Biochemist: The target is bL21, a protein of the bacterial large ribosomal subunit, and the binder is a nanobody, numbered sequentially along its chain.

Target: MYAIVEIAGLQYKVEKDQQLFVNRLAGEAGDEVKFDRVLLTDNGTITVGAPVIDGVTVVAKIVEHVKGDKVIVFKKKRRKGYQKSNGHRQQFTKIEVASIG

Starting nanobody: EVQLVESGGGLVQPGGSLRLSCAASGFALSTNNVSWVRQAPGKGLEWIGRIASNGGPDYNPSLKSLVTISRDNSKNTLYLQMNSLRAEDTATYYCAKAVLHLSSSGRITRYFAYWGQGTTVTVSS

The two are predicted to dock like this:
């Protein structure tokens, strides 16, 4: 069984007991998180929301917050060497899916 | 299912000490955060503190010198040690588990979704 869940504008395929990285969430490690924007479930029968499926929630636990690698834009010489160290690191939260339903 | 059961409340004299227990079931305290919260008669809820699953305790600054939160992961039990108790510490004491809820409208809220029944502490001479 899996679901498609929307978190902060991005869609993720999730299954029970899966760990995955999402864009940084509020909260901290050990916090339970509930996501109500479930767009699709498939347990052998596909249910599709319009746009969300009422009464279905994905429950997860925050495992940790991490920062991704710095994004360094390297451009070939199209004349103006656009090269910057992007000091902003994309922040992520690792979650573990506890249940779908 | 998540269950929280507080115990250890009772009558204590001013200046006394008391240790409360919170037995948790349906989840592991080693990987989940649970808070102590109290409510004095006729007052609102007051957060006491918590012990983070991956760190040490975090306390309400106004109560930090009076309380110590600890846990025993093998018994799945959270403790609240209170010392130098005063009449204003008379309250019902709860352990509670918070949820971060991302609703279908996109609203993000944090609230305590799971509560125990509470244990009453009365500080009186």
């Amino acid at each position: 069984m899996y679901a498609i869940v929307e978190i902060a504008g991005l869609q993720y395929k999730v299954e029970k007991d899966q760990q995955l990285f999402v864009n940084r969430l509020a909260g901290e490690a050990g916090d339970e998180v509930k996501f109500d924007r479930v767009l699709l479930t498939d347990n052998g029968t596909i249910t599709v929301g319009a746009p969300v499926i009422d009464g279905v929630t994905v429950v997860a636990k925050i495992v940790e917050h991490v920062k991704g690698d710095k994004v360094i834009v390297f451009k070939k010489k199209r004349r103006k060497g656009y090269q910057k160290s992007n000091g902003h690191r994309q922040q992520f939260t690792k979650i573990e899916v506890a249940s779908i339903g | 299912e998540v269950q929280l059961v507080e115990s250890g409340g009772g009558l204590v004299q001013p200046g006394g000490s008391l240790r409360l227990s919170c037995a948790a079931s349906g989840f592991a305290l080693s990987t989940n955060n649970v808070s102590w919260v109290r409510q004095a008669p006729g007052k609102g809820l007051e957060w006491i503190g918590r012990i983070a699953s991956n760190g040490g305790p975090d306390y309400n600054p106004s109560l930090k010198s009076l309380v110590t939160i600890s846990r025993d992961n093998s018994k799945n039990t959270l403790y609240l040690q209170m010392n130098s108790l005063r009449a204003e510490d008379t309250a019902t004491y709860y352990c509670a588990k918070a949820v971060l809820h991302l609703s279908s409208s996109g609203r993000i809220t944090r609230y305590f979704a799971y509560w125990g029944q509470g244990t009453t502490v009365t500080v009186s001479s």

Where is the site?

Structural biologist: Mainly along target residues 25 to 37, a strand and its flanking loops rich in acidic side chains, plus nearby Lys61. All structures and binding effects here are computed estimates, untested by experiment.

Biochemist: The starting design is our template. Its Arg110, in CDR3, forms a salt bridge with target Asp31. Would Arg110His be preferred?

Structural biologist: No, the template is predicted to bind far better. The variant has no reliable placement, perhaps because a shorter, mostly neutral histidine cannot replace that bridge.

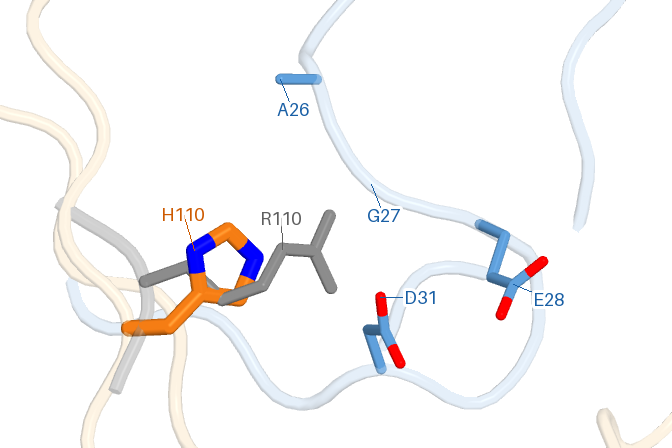
Arg110His near target Ala26, Gly27, Glu28 and Asp31, with the old side chain gray, the new one orange and target residues blue. These views use one predicted model apiece and draw its polar contacts as dashes; only those that persist from model to model count as bonds in the text.

Biochemist: Asn33, in CDR1, lies against target Gly30 and hydrogen-bonds to Asp31 and the Ala29 and Gly30 backbone. How does Asn33Asp affect affinity?

Structural biologist: Predicted affinity falls sharply, and no convincing complex emerges. A negative charge beside target Asp31 is probably repelled.

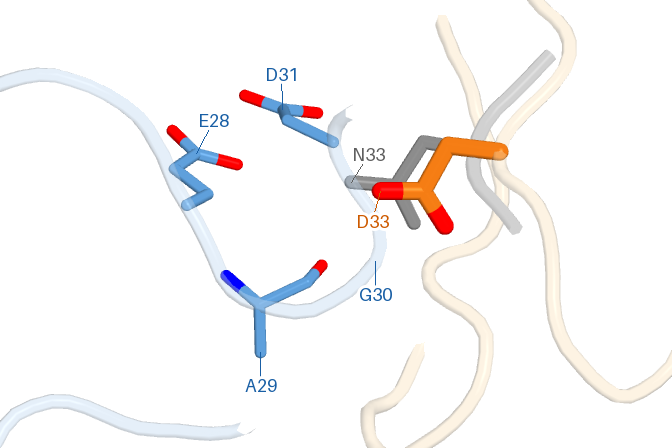
Asn33Asp beside target Glu28, Ala29, Gly30 and Asp31.

Biochemist: In CDR3, Leu100 touches target Ala26 and Val33, Leu102 touches Phe35, and both pair with the target's backbone. Is binding better after Leu100Trp with Leu102Arg?

Structural biologist: Far better, by prediction, and this becomes the template. The backbone pairing persists. Trp100 adds packing against target Gly27 and Asp31 and a hydrogen bond to Asp31, while Arg102 reaches Leu25. Binder Arg50 replaces Arg110 in bridging to Asp31. The larger side chains probably cover the site more fully, though this step cannot divide the credit.

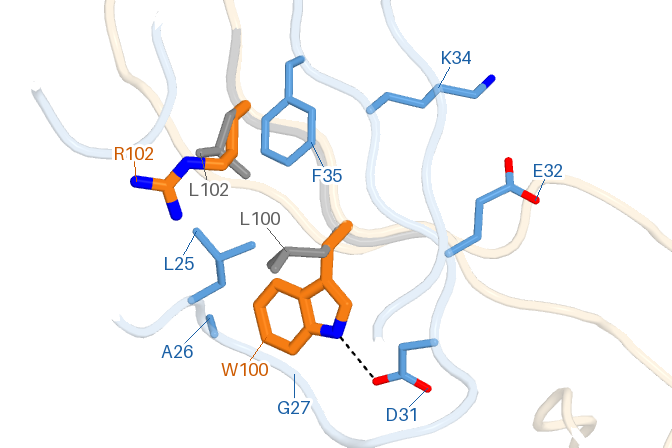
Leu100Trp and Leu102Arg with target residues including Leu25, Gly27, Asp31 and Phe35.

Biochemist: Ser103 only grazes target Asp36 and Arg37. Does Ser103Tyr disrupt association?

Structural biologist: No, modelled association improves, so the template takes Tyr103. It grazes the same residues, and binder Arg50 loses its bridge to Asp31, so the contacts don't explain the gain.

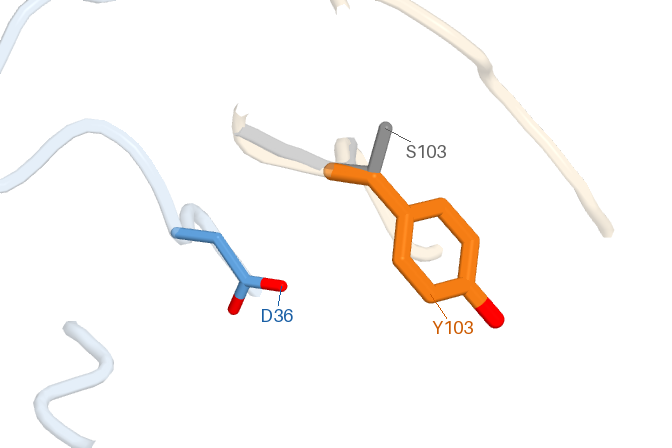
Ser103Tyr near target Asp36.

Biochemist: Trp100 covers target Ala26, Gly27, Asp31 and Val33, and Arg102 covers Leu25 and Phe35. What does Trp100Lys with Arg102His do to the interaction?

Structural biologist: It is expected to loosen greatly, with no dependable binding position. Losing the broad indole surface may matter, but either swap could be responsible.

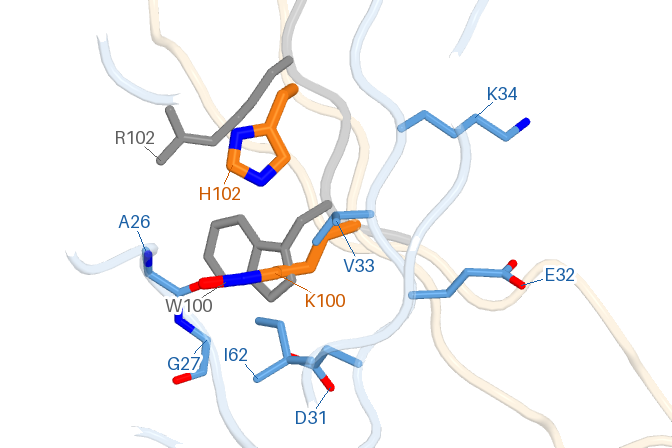
Trp100Lys and Arg102His with target residues including Ala26, Gly27, Asp31 and Val33.

Biochemist: Arg102 rests on target Leu25 and Phe35, and Ser104's backbone hydrogen-bonds to Arg37. Does Arg102Phe with Ser104Arg do anything at all?

Structural biologist: Not really; the prediction is about level, and the template stays. Phe102 touches target Leu25 and Val33 through Phe35. Arg104 keeps the backbone bond, meets Val52 and forms a salt bridge with Asp54. Binder Trp100 loses contact with Val33, so gains and losses may cancel.

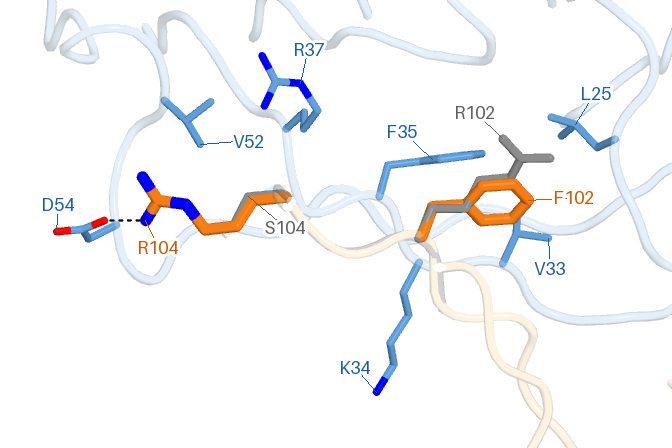
Arg102Phe and Ser104Arg with target residues including Leu25, Phe35, Val52 and Asp54.

Biochemist: Arg50, in CDR2, pairs with the charge of target Glu28, while Trp100 packs around Asp31 and Val33. Would Arg50His with Trp100Lys beat the template?

Structural biologist: No, the template is strongly favored in the models, and the variant's placement is uncertain. Removing both a salt bridge and aromatic packing plausibly costs too much.

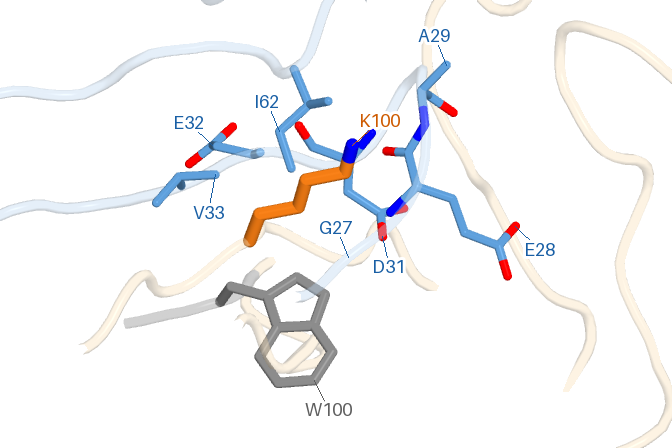
Trp100Lys, laid onto the earlier design's pose, near target residues including Gly27, Glu28, Asp31 and Val33.

Biochemist: Tyr111, in CDR3, just brushes target Lys34. Evaluate Tyr111Lys for affinity.

Structural biologist: Computed affinity decreases. Lys111 makes no lasting contact, and binder Tyr114 loses its hydrogen bond to target Glu32, although Arg102 gains contact with Val33. The tyrosine may support the loop's shape, or target Lys34 may repel the new charge.

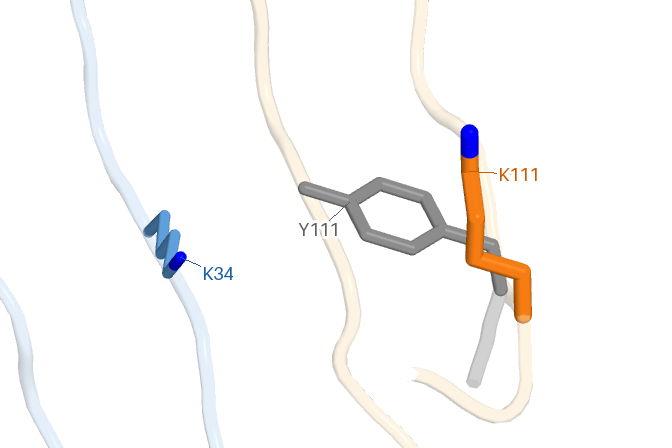
Tyr111Lys near target Lys34.

Biochemist: Ser104 holds target Arg37 through its own backbone. Is binding better after Ser104His, or not?

Structural biologist: Not better; it's predicted to be worse. Yet His104 keeps that bond, touches target Asp36 and Val52, and hydrogen-bonds to the Asp36 backbone. These added contacts leave the decline unexplained.

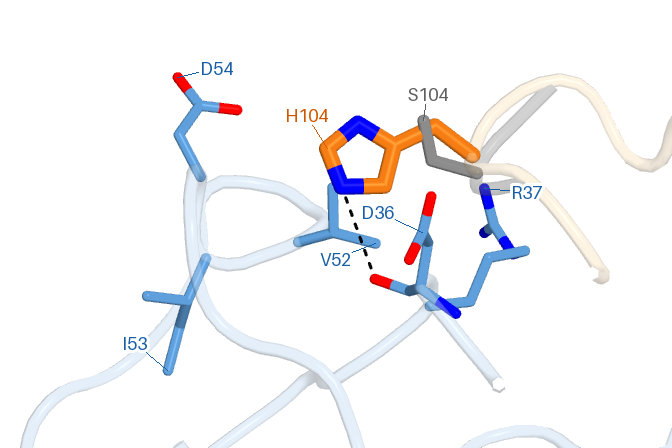
Ser104His with target Asp36, Arg37, Val52, Ile53 and Asp54.

Biochemist: His101 sits against target Lys34 and Asp36, hydrogen-bonding to the latter. Does His101Gln disrupt association?

Structural biologist: Yes, severely in the prediction, which yields no trustworthy complex. Glutamine can also hydrogen-bond, so the ring's shape and bonding geometry probably matter.

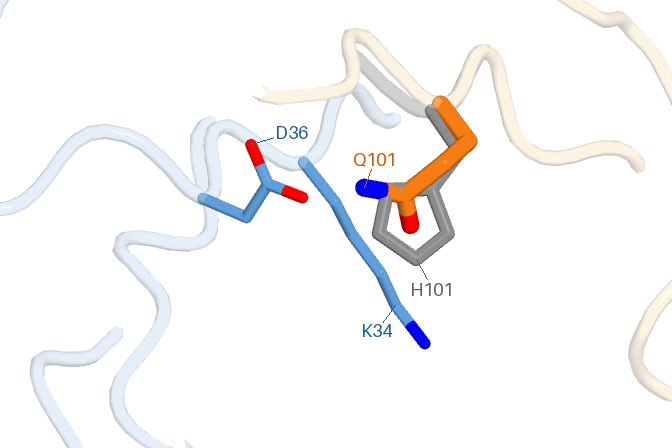
His101Gln beside target Lys34 and Asp36.

Biochemist: And what does His101Tyr do, at that same contact with target Lys34 and Asp36?

Structural biologist: It greatly loosens the modelled interaction, again without a settled placement. A ring alone seems insufficient; tyrosine may be too long to reproduce histidine's bond to Asp36.

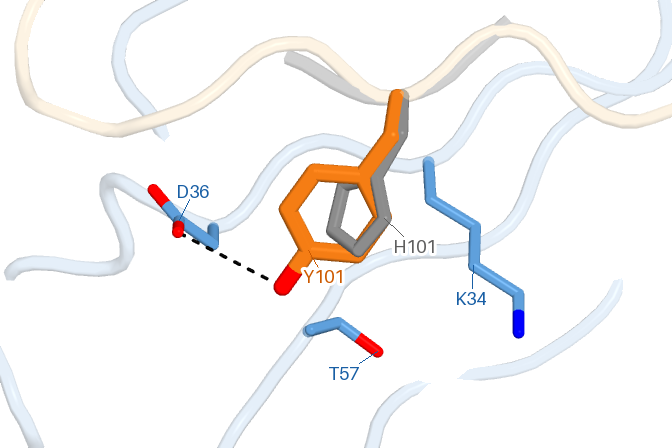
His101Tyr with target Lys34, Asp36 and Thr57.

Biochemist: Binder Thr31, in CDR1, hydrogen-bonds to target Lys61, and Arg102 contacts Leu25 and Phe35. Does Thr31Ile with Arg102Lys change binding at all?

Structural biologist: Yes, predicted binding is much weaker, with no clear bound arrangement. Isoleucine lacks threonine's hydroxyl and lysine lacks arginine's flat guanidinium group; either loss could contribute.

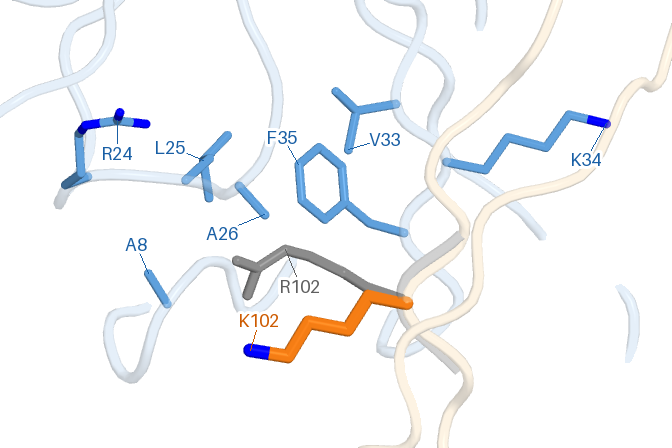
Arg102Lys with target residues including Leu25, Val33 and Phe35.

Biochemist: Trp100 hydrogen-bonds to target Asp31, and His101 to Asp36. Would Trp100Leu with His101Tyr be preferred?

Structural biologist: No, the template is expected to bind far better, and the variant cannot be placed reliably. His101Tyr alone is similarly damaging, so it could account for this.

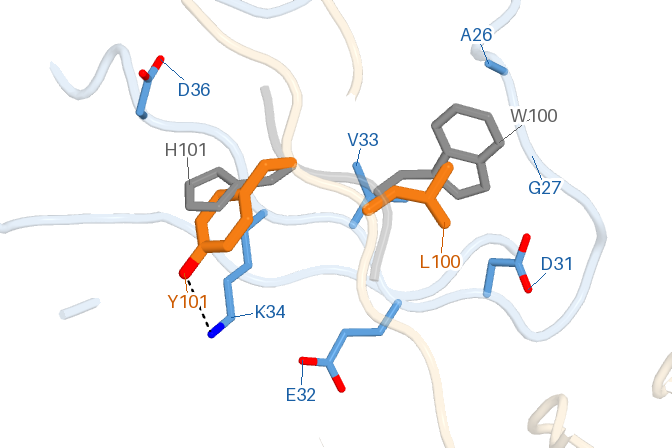
Trp100Leu and His101Tyr with target residues including Asp31, Val33, Lys34 and Asp36.

Biochemist: Trp100 reaches target Gly27 and Asp31, and Arg102 reaches Leu25. How does affinity respond to Trp100Leu with Arg102Leu?

Structural biologist: Predicted affinity drops. The leucines keep the backbone pairing but give up those contacts, and binder Ser53 loses its bond to target Ala29. Binder Arg110 regains its bridge to Asp31 and Thr31 leans on target Lys61, apparently without making up for the reduced coverage.

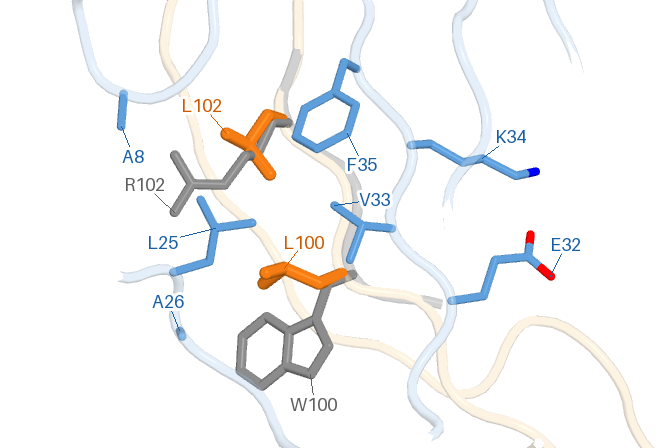
Trp100Leu and Arg102Leu with target residues including Leu25, Ala26, Val33 and Phe35.

Biochemist: Pro57 and Asp58, in CDR2, make no consistent target contact. Is binding better after Pro57Thr with Asp58Lys?

Structural biologist: Better, yes, as computed, and both swaps join the template. Neither new residue holds the target. Elsewhere, binder Thr31 gains a backbone bond to target Lys61, Arg102 meets Val33, and Ser53 loses its bond to Ala29. Altered loop shape or a more positive charge facing an acidic site might help, but no direct contact explains it.

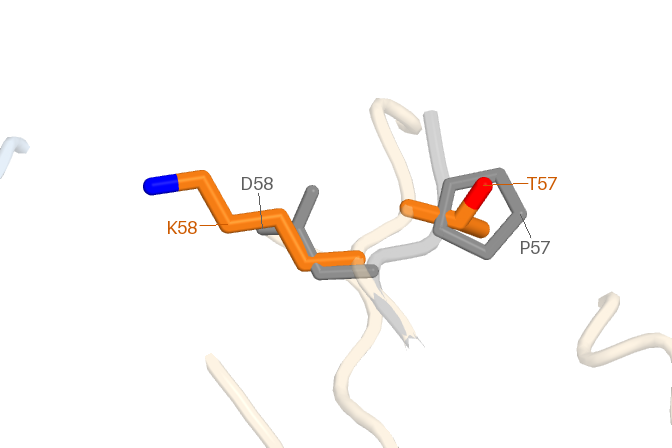
Pro57Thr and Asp58Lys, with no target residue near enough to draw.

Biochemist: Arg102 now lies against target Leu25, Val33 and Phe35. Does Arg102Lys disrupt association?

Structural biologist: Yes, modelled association weakens. Lys102 keeps the backbone bonds and touches Val33 and Phe35, but misses Leu25. The charge is unchanged, which suggests that reach and shape matter.

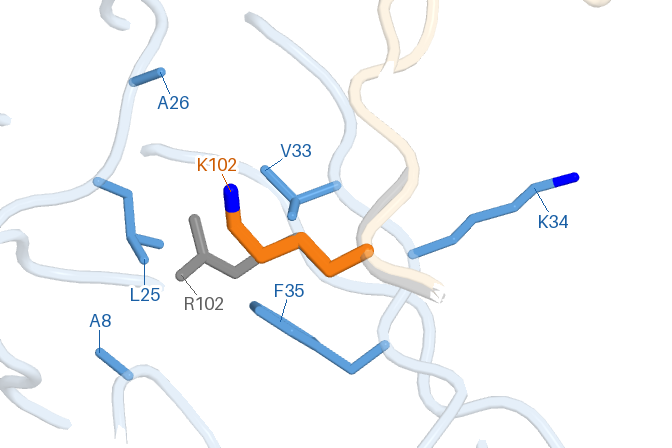
Arg102Lys with target Ala8, Leu25, Ala26, Val33, Lys34 and Phe35.

Biochemist: Which design ranks highest overall?

Structural biologist: The one carrying Pro57Thr, Asp58Lys, Leu100Trp, Leu102Arg and Ser103Tyr. It is predicted to bind far better than the start, with a confidently modelled interface.

Its sequence: EVQLVESGGGLVQPGGSLRLSCAASGFALSTNNVSWVRQAPGKGLEWIGRIASNGGTKYNPSLKSLVTISRDNSKNTLYLQMNSLRAEDTATYYCAKAVWHRYSSGRITRYFAYWGQGTTVTVSS

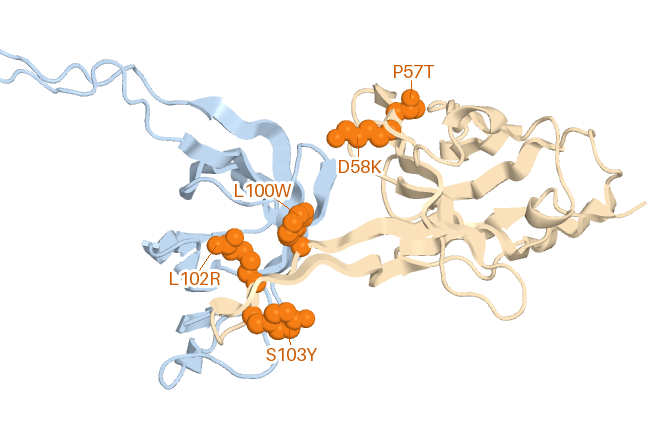
The whole final complex, with the target pale blue, the binder pale orange and side chains that differ from the start as orange spheres.

Biochemist: So what does this target want from a binder?

Structural biologist: The predictions favor a CDR3 whose backbone at 100 and 102 pairs with target Glu32, Lys34 and Asp36. They favor tryptophan at 100, histidine at 101, and a side chain at 102 that reaches target Leu25: arginine, or possibly phenylalanine, seen only alongside Arg104. Tyrosines at 103 and 111 and the Thr57 and Lys58 pair are preferred despite little direct contact.

Around that core, binder Asn33 bonds to target residues 28 to 31, Thr31 bonds to Lys61, and Arg50 and Lys97 meet the charges of Glu28 and Glu32. The models argue against aspartate at binder position 33, glutamine or tyrosine at 101, leucines at both 100 and 102, lysine at 102 or 111, and histidine at 104 or, in the starting design, 110. Lysine at 100 also fares poorly, though it appears only in paired swaps.